# Redesigning a Minibinder Against LptA

The target is the lipopolysaccharide export system protein LptA from Xanthomonadaceae.

Target sequence: MRPNPVNLLPALLLLAAASGAAAKSTDRKQPMDIAADSSDMLLNDDGVSKICGNVRISQGTLAIDADCAEVTRVKGDLTQVTLTGAPARLRQVNDNGEPMDASAARIIYFTKAAQITLSGGVVIDQPRGSMRGESIRYDLNTGRLNGGGDGSRIQMRLSPKPEGGG

Starting binder sequence: SIKERVLLRFDGDGKLESIEVFGRFKKGDKKAKKELKKALLKEAKKYLKQLKKNNPDHVITNKEIRDDDDEIRFKVTLMDKKEAAQ

Modelled complex:
Amino acid sequence: MRPNPVNLLPALLLLAAASGAAAKSTDRKQPMDIAADSSDMLLNDDGVSKICGNVRISQGTLAIDADCAEVTRVKGDLTQVTLTGAPARLRQVNDNGEPMDASAARIIYFTKAAQITLSGGVVIDQPRGSMRGESIRYDLNTGRLNGGGDGSRIQMRLSPKPEGGG
Amino acid sequence: SIKERVLLRFDGDGKLESIEVFGRFKKGDKKAKKELKKALLKEAKKYLKQLKKNNPDHVITNKEIRDDDDEIRFKVTLMDKKEAAQ
């Protein structure tokens, strides 16, 4: 019995390629979808439009659920989305594949700056720990979380590293 | 008006790319489906007029209606005028 190595090599390469597909996330460069039960949106390509009713925003892995959103456009360009809820909820997966879950009364996405500000009873949960505060900034380019600089206190709780320790 | 759900899509440059409006009806209710489709088309005309006025940097490139067993979808696709001119 002589197995043909050429046949084995193509099959193995196909399996390895399918299993080795790397997910690189550049969420801010992805299309943004905004879904709602509300009507009467985008009345002007220069100004603020308000939409309410089970609002959901997604952009790549970034997802935000809220009661209402205000969409700001300048000369047709989306520049800001302000979301409010009781609470509004944010989820994302970072470039290392780590999930982030957050909640706040208000979430502001500055699309050109690639920055998100969370305010009002902010809770952020990640595999490495949790963070609480009244104002927290989130940089989408770096994944960094910083206190809002408004003098409010930030509380952090670090989780033990998941296995692999060494 | 009959705007049960709306889906807006902005492209990676922040330009409005498409708008979908969805309406639901009871499966098998041919009268409700007909009335909903008529109402959606009427609203779509008003919305398209508003979009053209309020989005001068875009052109409408496609309009479509899709029928499902319990849902009707109206979708408008837009493109930046600079891209459409290429």

All structures and changes in binding described here are computed predictions, not laboratory measurements.

## Trial 1

With binder substitutions Gln50 to His and Asp57 to Lys, the modelled interface is plausibly as stable as before. In the binder's helix, Gln50 only grazes the target, whereas His50 rests against target Leu42 and Leu43 and hydrogen-bonds to Asn44 and the Leu43 backbone. The loop substitution removes a negative charge near target Asp45. This seemingly favorable chemistry brings no clear benefit, so the starting design remains the parent sequence.

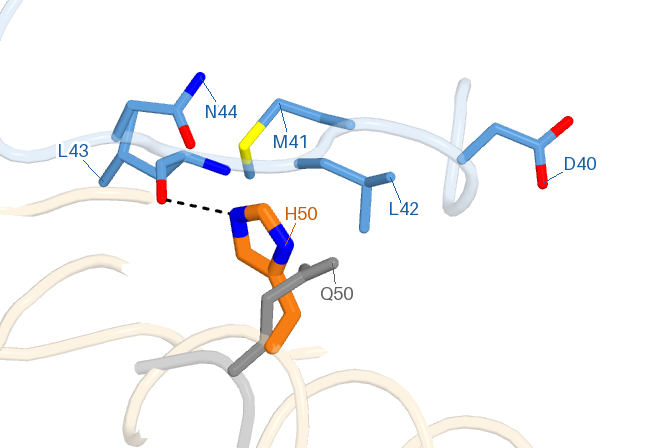
Gln50 to His near target Leu42, Leu43 and Asn44, with the old side chain gray, the new one orange and target residues blue. Here and below, any dashes link polar atoms that lie close in one sampled model; a bond that most other predictions lack is treated as absent in the text.

## Trial 2

The variant combining Val6 to Ile and Asp11 to Asn shows essentially unchanged predicted binding. In the binder's first strand, Ile6 keeps valine's backbone hydrogen bond to target Ala36 and its contact with Met41, while adding packing against Ala36 and Ser38. Loop residue 11 merely brushes target Pro31 in either form. Neither substitution is kept.

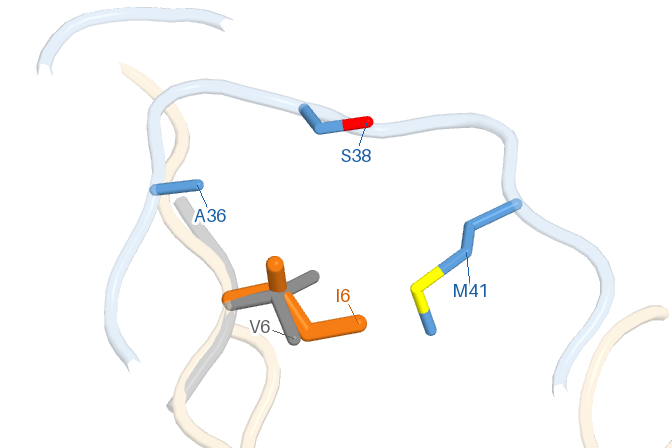
Val6 to Ile beside target Ala36, Ser38 and Met41.

## Trial 3

With Glu43 to Ser, the binder is predicted to hold the target more firmly. Neither side chain at this helix position makes a lasting target contact, so the effect is presumably indirect. Elsewhere, binder Glu4 gains backbone pairing with target Ser38, and binder Gln50 hydrogen-bonds to the backbone of target Leu43. This variant becomes the parent sequence.

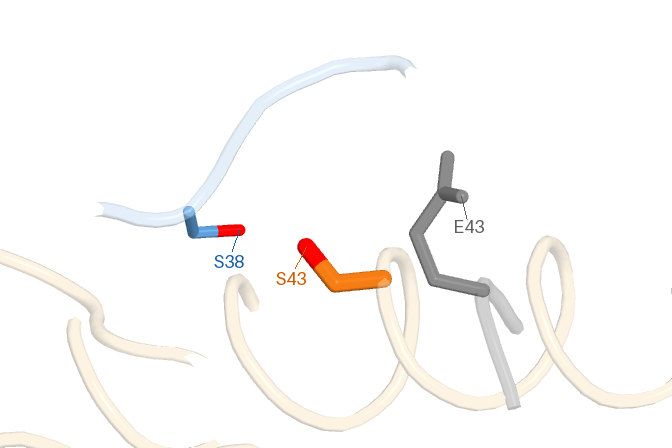
Glu43 to Ser, shown with target Ser38.

## Trial 4

In the prediction, the Phe10 to Ile variant may well bind as tightly as the parent sequence. From the first strand, the phenyl ring lies against target Ile34, Arg73 and Leu78. Isoleucine retains only the Leu78 packing but preserves the backbone hydrogen bond to target Met32, suggesting that the ring is dispensable. Phe10 stays.

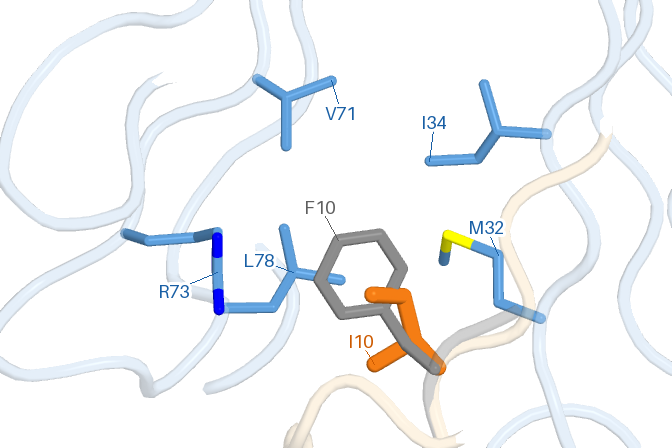
Phe10 to Ile among target Met32, Ile34, Arg73 and Leu78.

## Trial 5

Compared with the parent sequence, the binder carrying Val6 to Ile and Lys63 to Glu shows no appreciable change in predicted affinity. The larger Ile6 adds packing against target Ala36 and Met41, while position 63, in the third strand, makes no steady target contact with either charge. The pair is set aside.

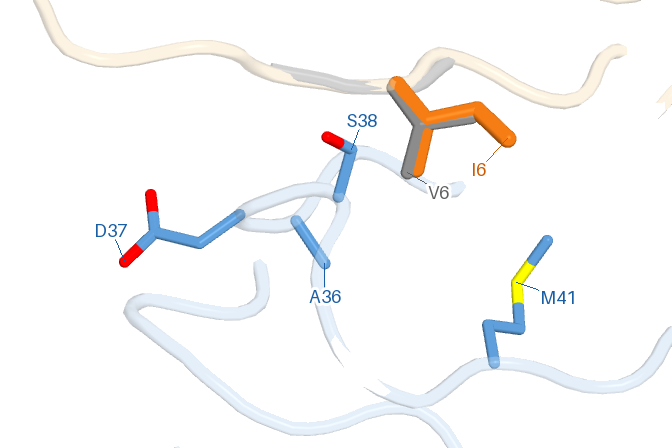
Val6 to Ile with target Ala36, Asp37, Ser38 and Met41.

## Trial 6

With Phe10 to Met and Gly12 to Asn, computed binding resembles that of the parent sequence. The flexible Met10 trades packing on target Ile34 for Met32, keeping its backbone pairing and its contacts with target Arg73 and Leu78. Loop residue 12 only skims the target before and after. The parent sequence is retained.

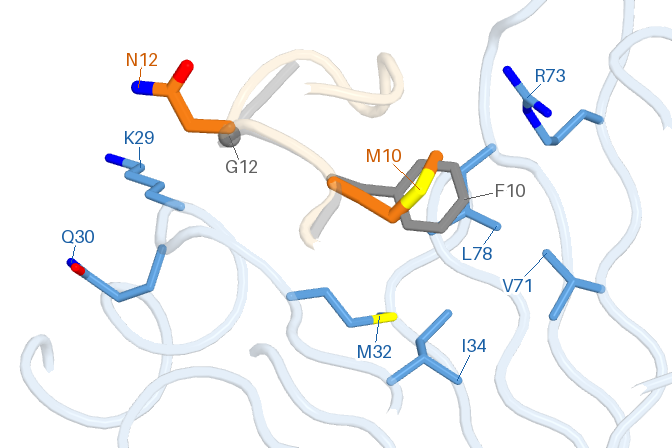
Phe10 to Met and Gly12 to Asn near target Lys29, Gln30, Met32, Arg73 and Leu78.

## Trial 7

After Ile19 to Gln, the modelled interface is plausibly less stable. Ile19, in the second strand, packs against target Leu43, which glutamine scarcely touches. The hydrogen bonds from binder Glu4 to target Ser38 and from binder Gln50 to target Leu43 also disappear. A polar amide is probably a poor partner for this hydrophobic surface, and Ile19 stays.

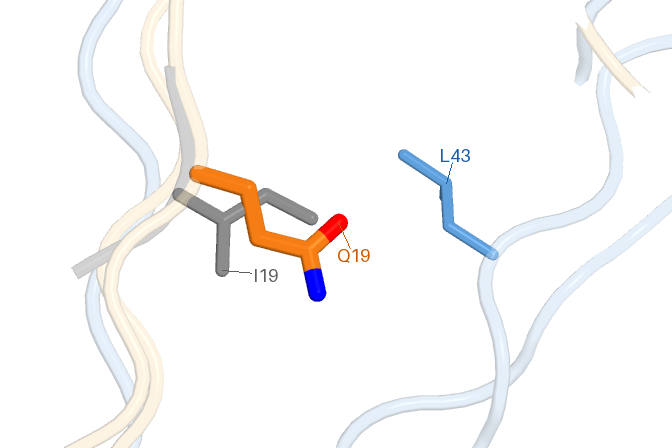
Ile19 to Gln beside target Leu43.

## Trial 8

The variant combining Val6 to Ile and Leu48 to Arg shows better predicted binding. Ile6 adds packing to its backbone pairing with target Ala36, although binder Asn55 loses a hydrogen bond to target Arg73. Helix position 48 has no steady target contact before or after. Because Ile6 gives no clear gain in its earlier pairings, Arg48 or the combination may matter, but the contacts do not show how. Both substitutions enter the parent sequence.

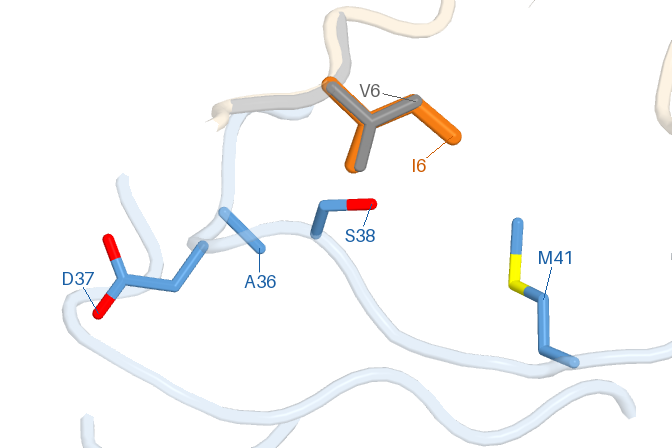
Val6 to Ile near target Ala36, Asp37, Ser38 and Met41.

## Trial 9

With Phe10 to Ala, the binder is expected to hold the target about as firmly. Alanine gives up the ring's packing against target Ile34, Val71, Arg73 and Leu78, yet the backbone bond to Met32 survives. New contacts, including binder Tyr47 and Leu51 against target Leu43, may compensate. The substitution is not adopted.

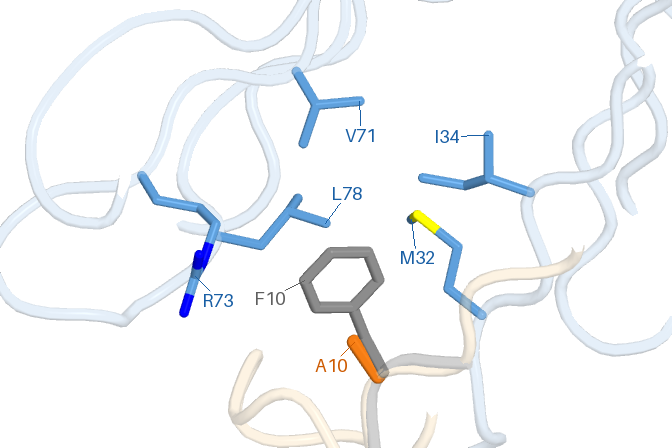
Phe10 to Ala among target Met32, Ile34, Val71, Arg73 and Leu78.

## Trial 10

The Tyr47 to Phe variant, as modelled, may well bind less tightly than the parent sequence. Both rings reach from the helix to target Met41, but only tyrosine hydrogen-bonds to the backbone of target Ser39. Since the substitution removes just the hydroxyl group, that lost bond is the likely cause. Tyr47 is retained.

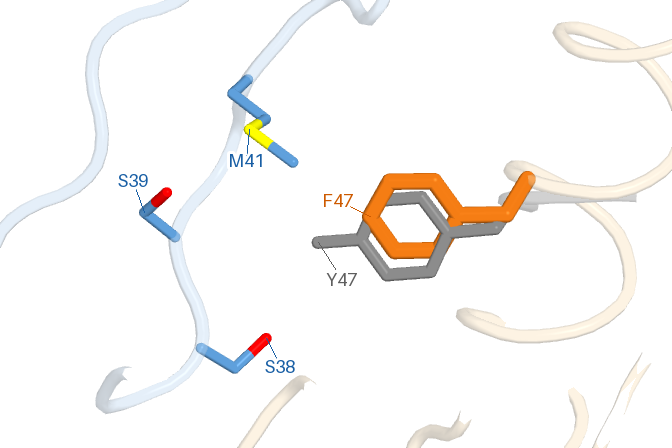
Tyr47 to Phe beside target Ser38, Ser39 and Met41.

## Trial 11

Compared with the parent sequence, the binder carrying Leu8 to Val and Lys30 to Leu shows a gain in predicted affinity. In the first strand, Val8 keeps the backbone bond to target Ile34 and the packing on Met41 but no longer reaches Leu43. Binder Gln50 and Leu51 now pack against that leucine, and binder Leu16 meets target Arg73.

Valine favors strand conformations, and its smaller size may let the helix settle against the target. Helix position 30 makes no steady target contact in either form, but an indirect contribution cannot be excluded. Both substitutions are carried forward.

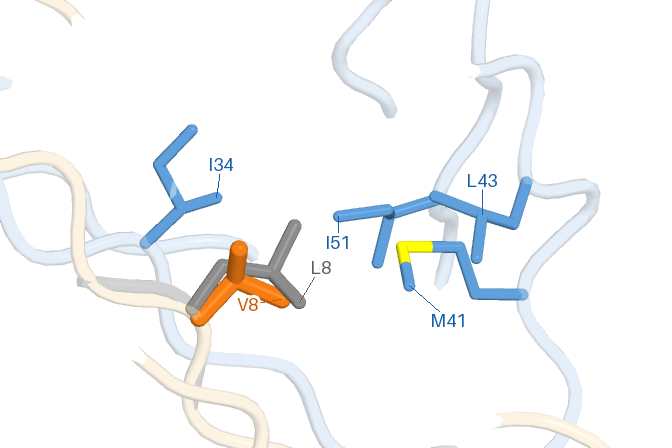
Leu8 to Val among target Ile34, Met41, Leu43 and Ile51.

## Trial 12

With Ile6 to Met and Lys15 to Gly, predicted binding resembles that of the parent sequence. Met6 preserves the backbone pairing and the contact with target Met41, while its other packing shifts from Ala36 and Ser38 to Ser39. Glycine removes the binder loop's salt bridge to target Asp77. These effects may be small or may cancel, and neither substitution is kept.

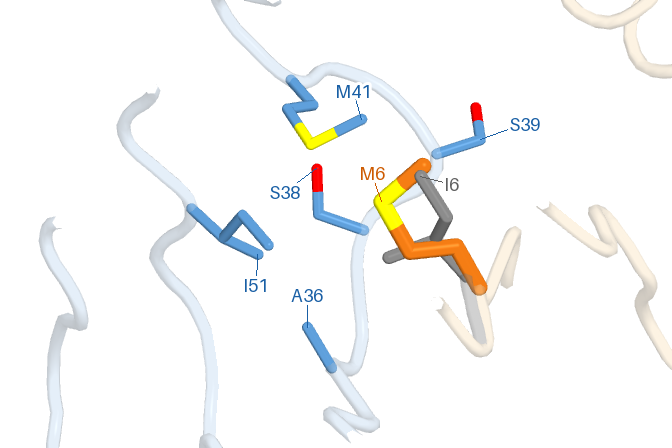
Ile6 to Met near target Ala36, Ser38, Ser39 and Met41.

## Trial 13

After Gln50 to Ser, the computed interface is plausibly as stable as before. The shorter serine loses both the packing against target Leu43 and the hydrogen bond to its backbone, while binder Lys15 gains packing on target Asp77. The glutamine's contacts therefore seem nonessential. The parent sequence is unchanged.

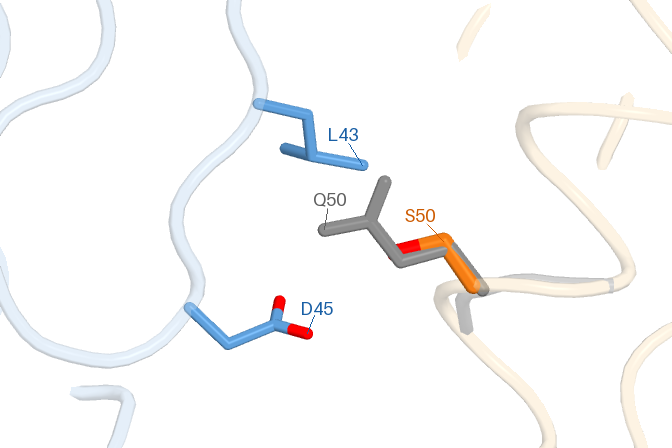
Gln50 to Ser beside target Leu43 and Asp45.

## Trial 14

The variant combining Phe10 to Trp and Leu51 to Phe shows far poorer predicted binding. Trp10 extends its packing to target Met32 and Leu43, but Phe51, in the helix, loses leucine's contact with Leu43. Binder Tyr47 also loses its hydrogen bond to the target Met41 backbone, and binder Leu16 leaves target Arg73. The two larger side chains may crowd the interface, although their effects cannot be separated. Both are discarded.

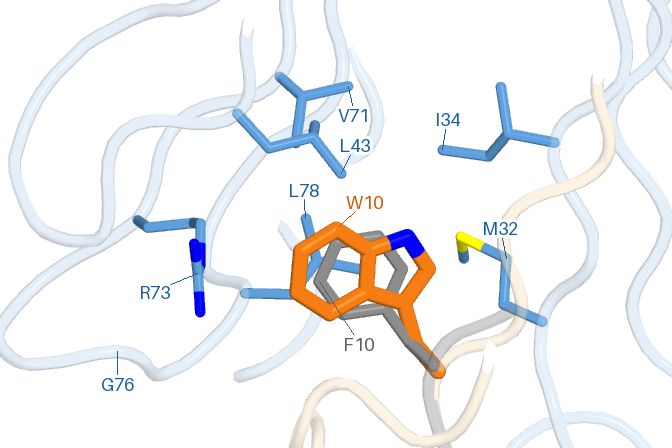
Phe10 to Trp among target Met32, Ile34, Leu43, Val71, Arg73 and Leu78.

## Trial 15

With Arg5 to His, the binder is predicted to hold the target about as firmly. At this first-strand position, a salt bridge to target Asp37 gives way to a hydrogen bond and packing with the same residue, apparently an even exchange. Arg5 stays.

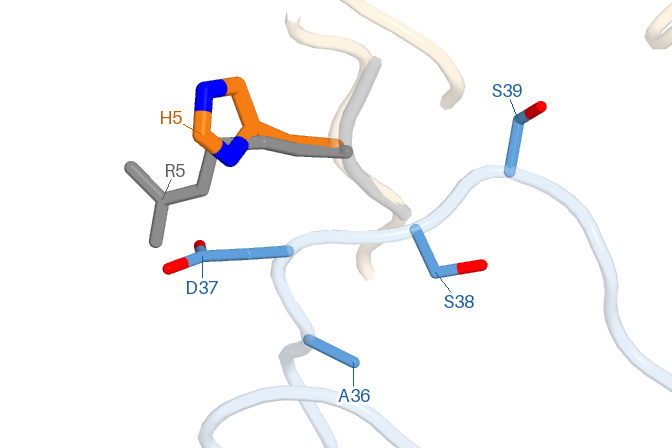
Arg5 to His near target Ala36, Asp37, Ser38 and Ser39.

## Trial 16

The variant with Val8 to Ile and Asp11 to Glu is predicted to bind far less tightly than the parent sequence. Ile8 keeps its backbone bond but packs against target Leu43 instead of Met41. Loop residue 11 remains at the margin, near target Pro31. Despite new contacts around target Leu43 and Asn44, binder Glu4 and Leu7 lose packing on target Ser39 and Asp33, respectively, and binder Tyr47 loses its bond to the target Met41 backbone. Extra bulk at position 8 may shift the binder, though Glu11 could also contribute. Neither is kept.

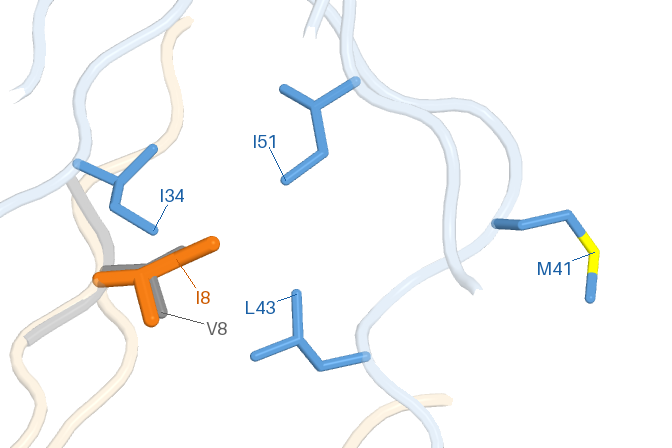
Val8 to Ile among target Ile34, Met41, Leu43 and Ile51.

## What the Target Favors

The best design comes from trial 11 and carries Val6 to Ile, Leu8 to Val, Lys30 to Leu, Glu43 to Ser and Leu48 to Arg. Its interface is confidently modelled, and its predicted binding is far better than that of the starting design.

Final binder sequence: SIKERILVRFDGDGKLESIEVFGRFKKGDLKAKKELKKALLKSAKKYRKQLKKNNPDHVITNKEIRDDDDEIRFKVTLMDKKEAAQ

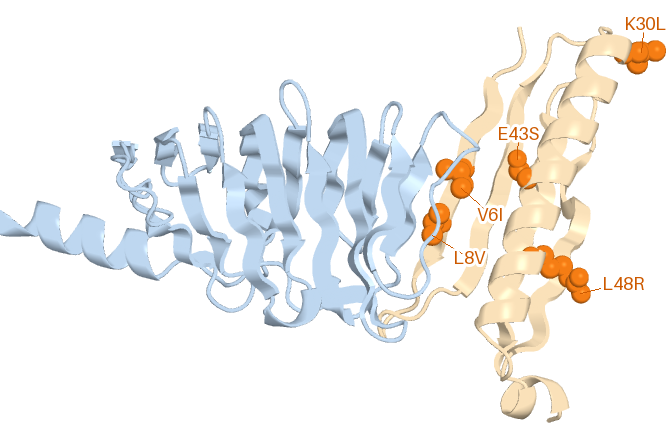
The final complex, with the target pale blue, the binder pale orange and side chains that differ from the start as orange spheres.

The predictions favor a binder strand whose residues 4, 6, 8 and 10 pair through their backbones with target Ser38, Ala36, Ile34 and Met32. Alongside it, they favor hydrophobic cover for target Met41 and Leu43, supplied by binder Ile6, a compact Val8, Ile19 and Leu51, with Tyr47 providing both a ring for packing and a hydroxyl for the target backbone. Binder positions 5 and 50 tolerate other polar residues, position 10 accepts smaller nonpolar ones, and serine is preferred to glutamate at position 43 despite making no steady contact.

The predictions argue against a polar glutamine at binder position 19, removal of the Tyr47 hydroxyl, and the bulkier pairings of Trp10 with Phe51 or Ile8 with Glu11.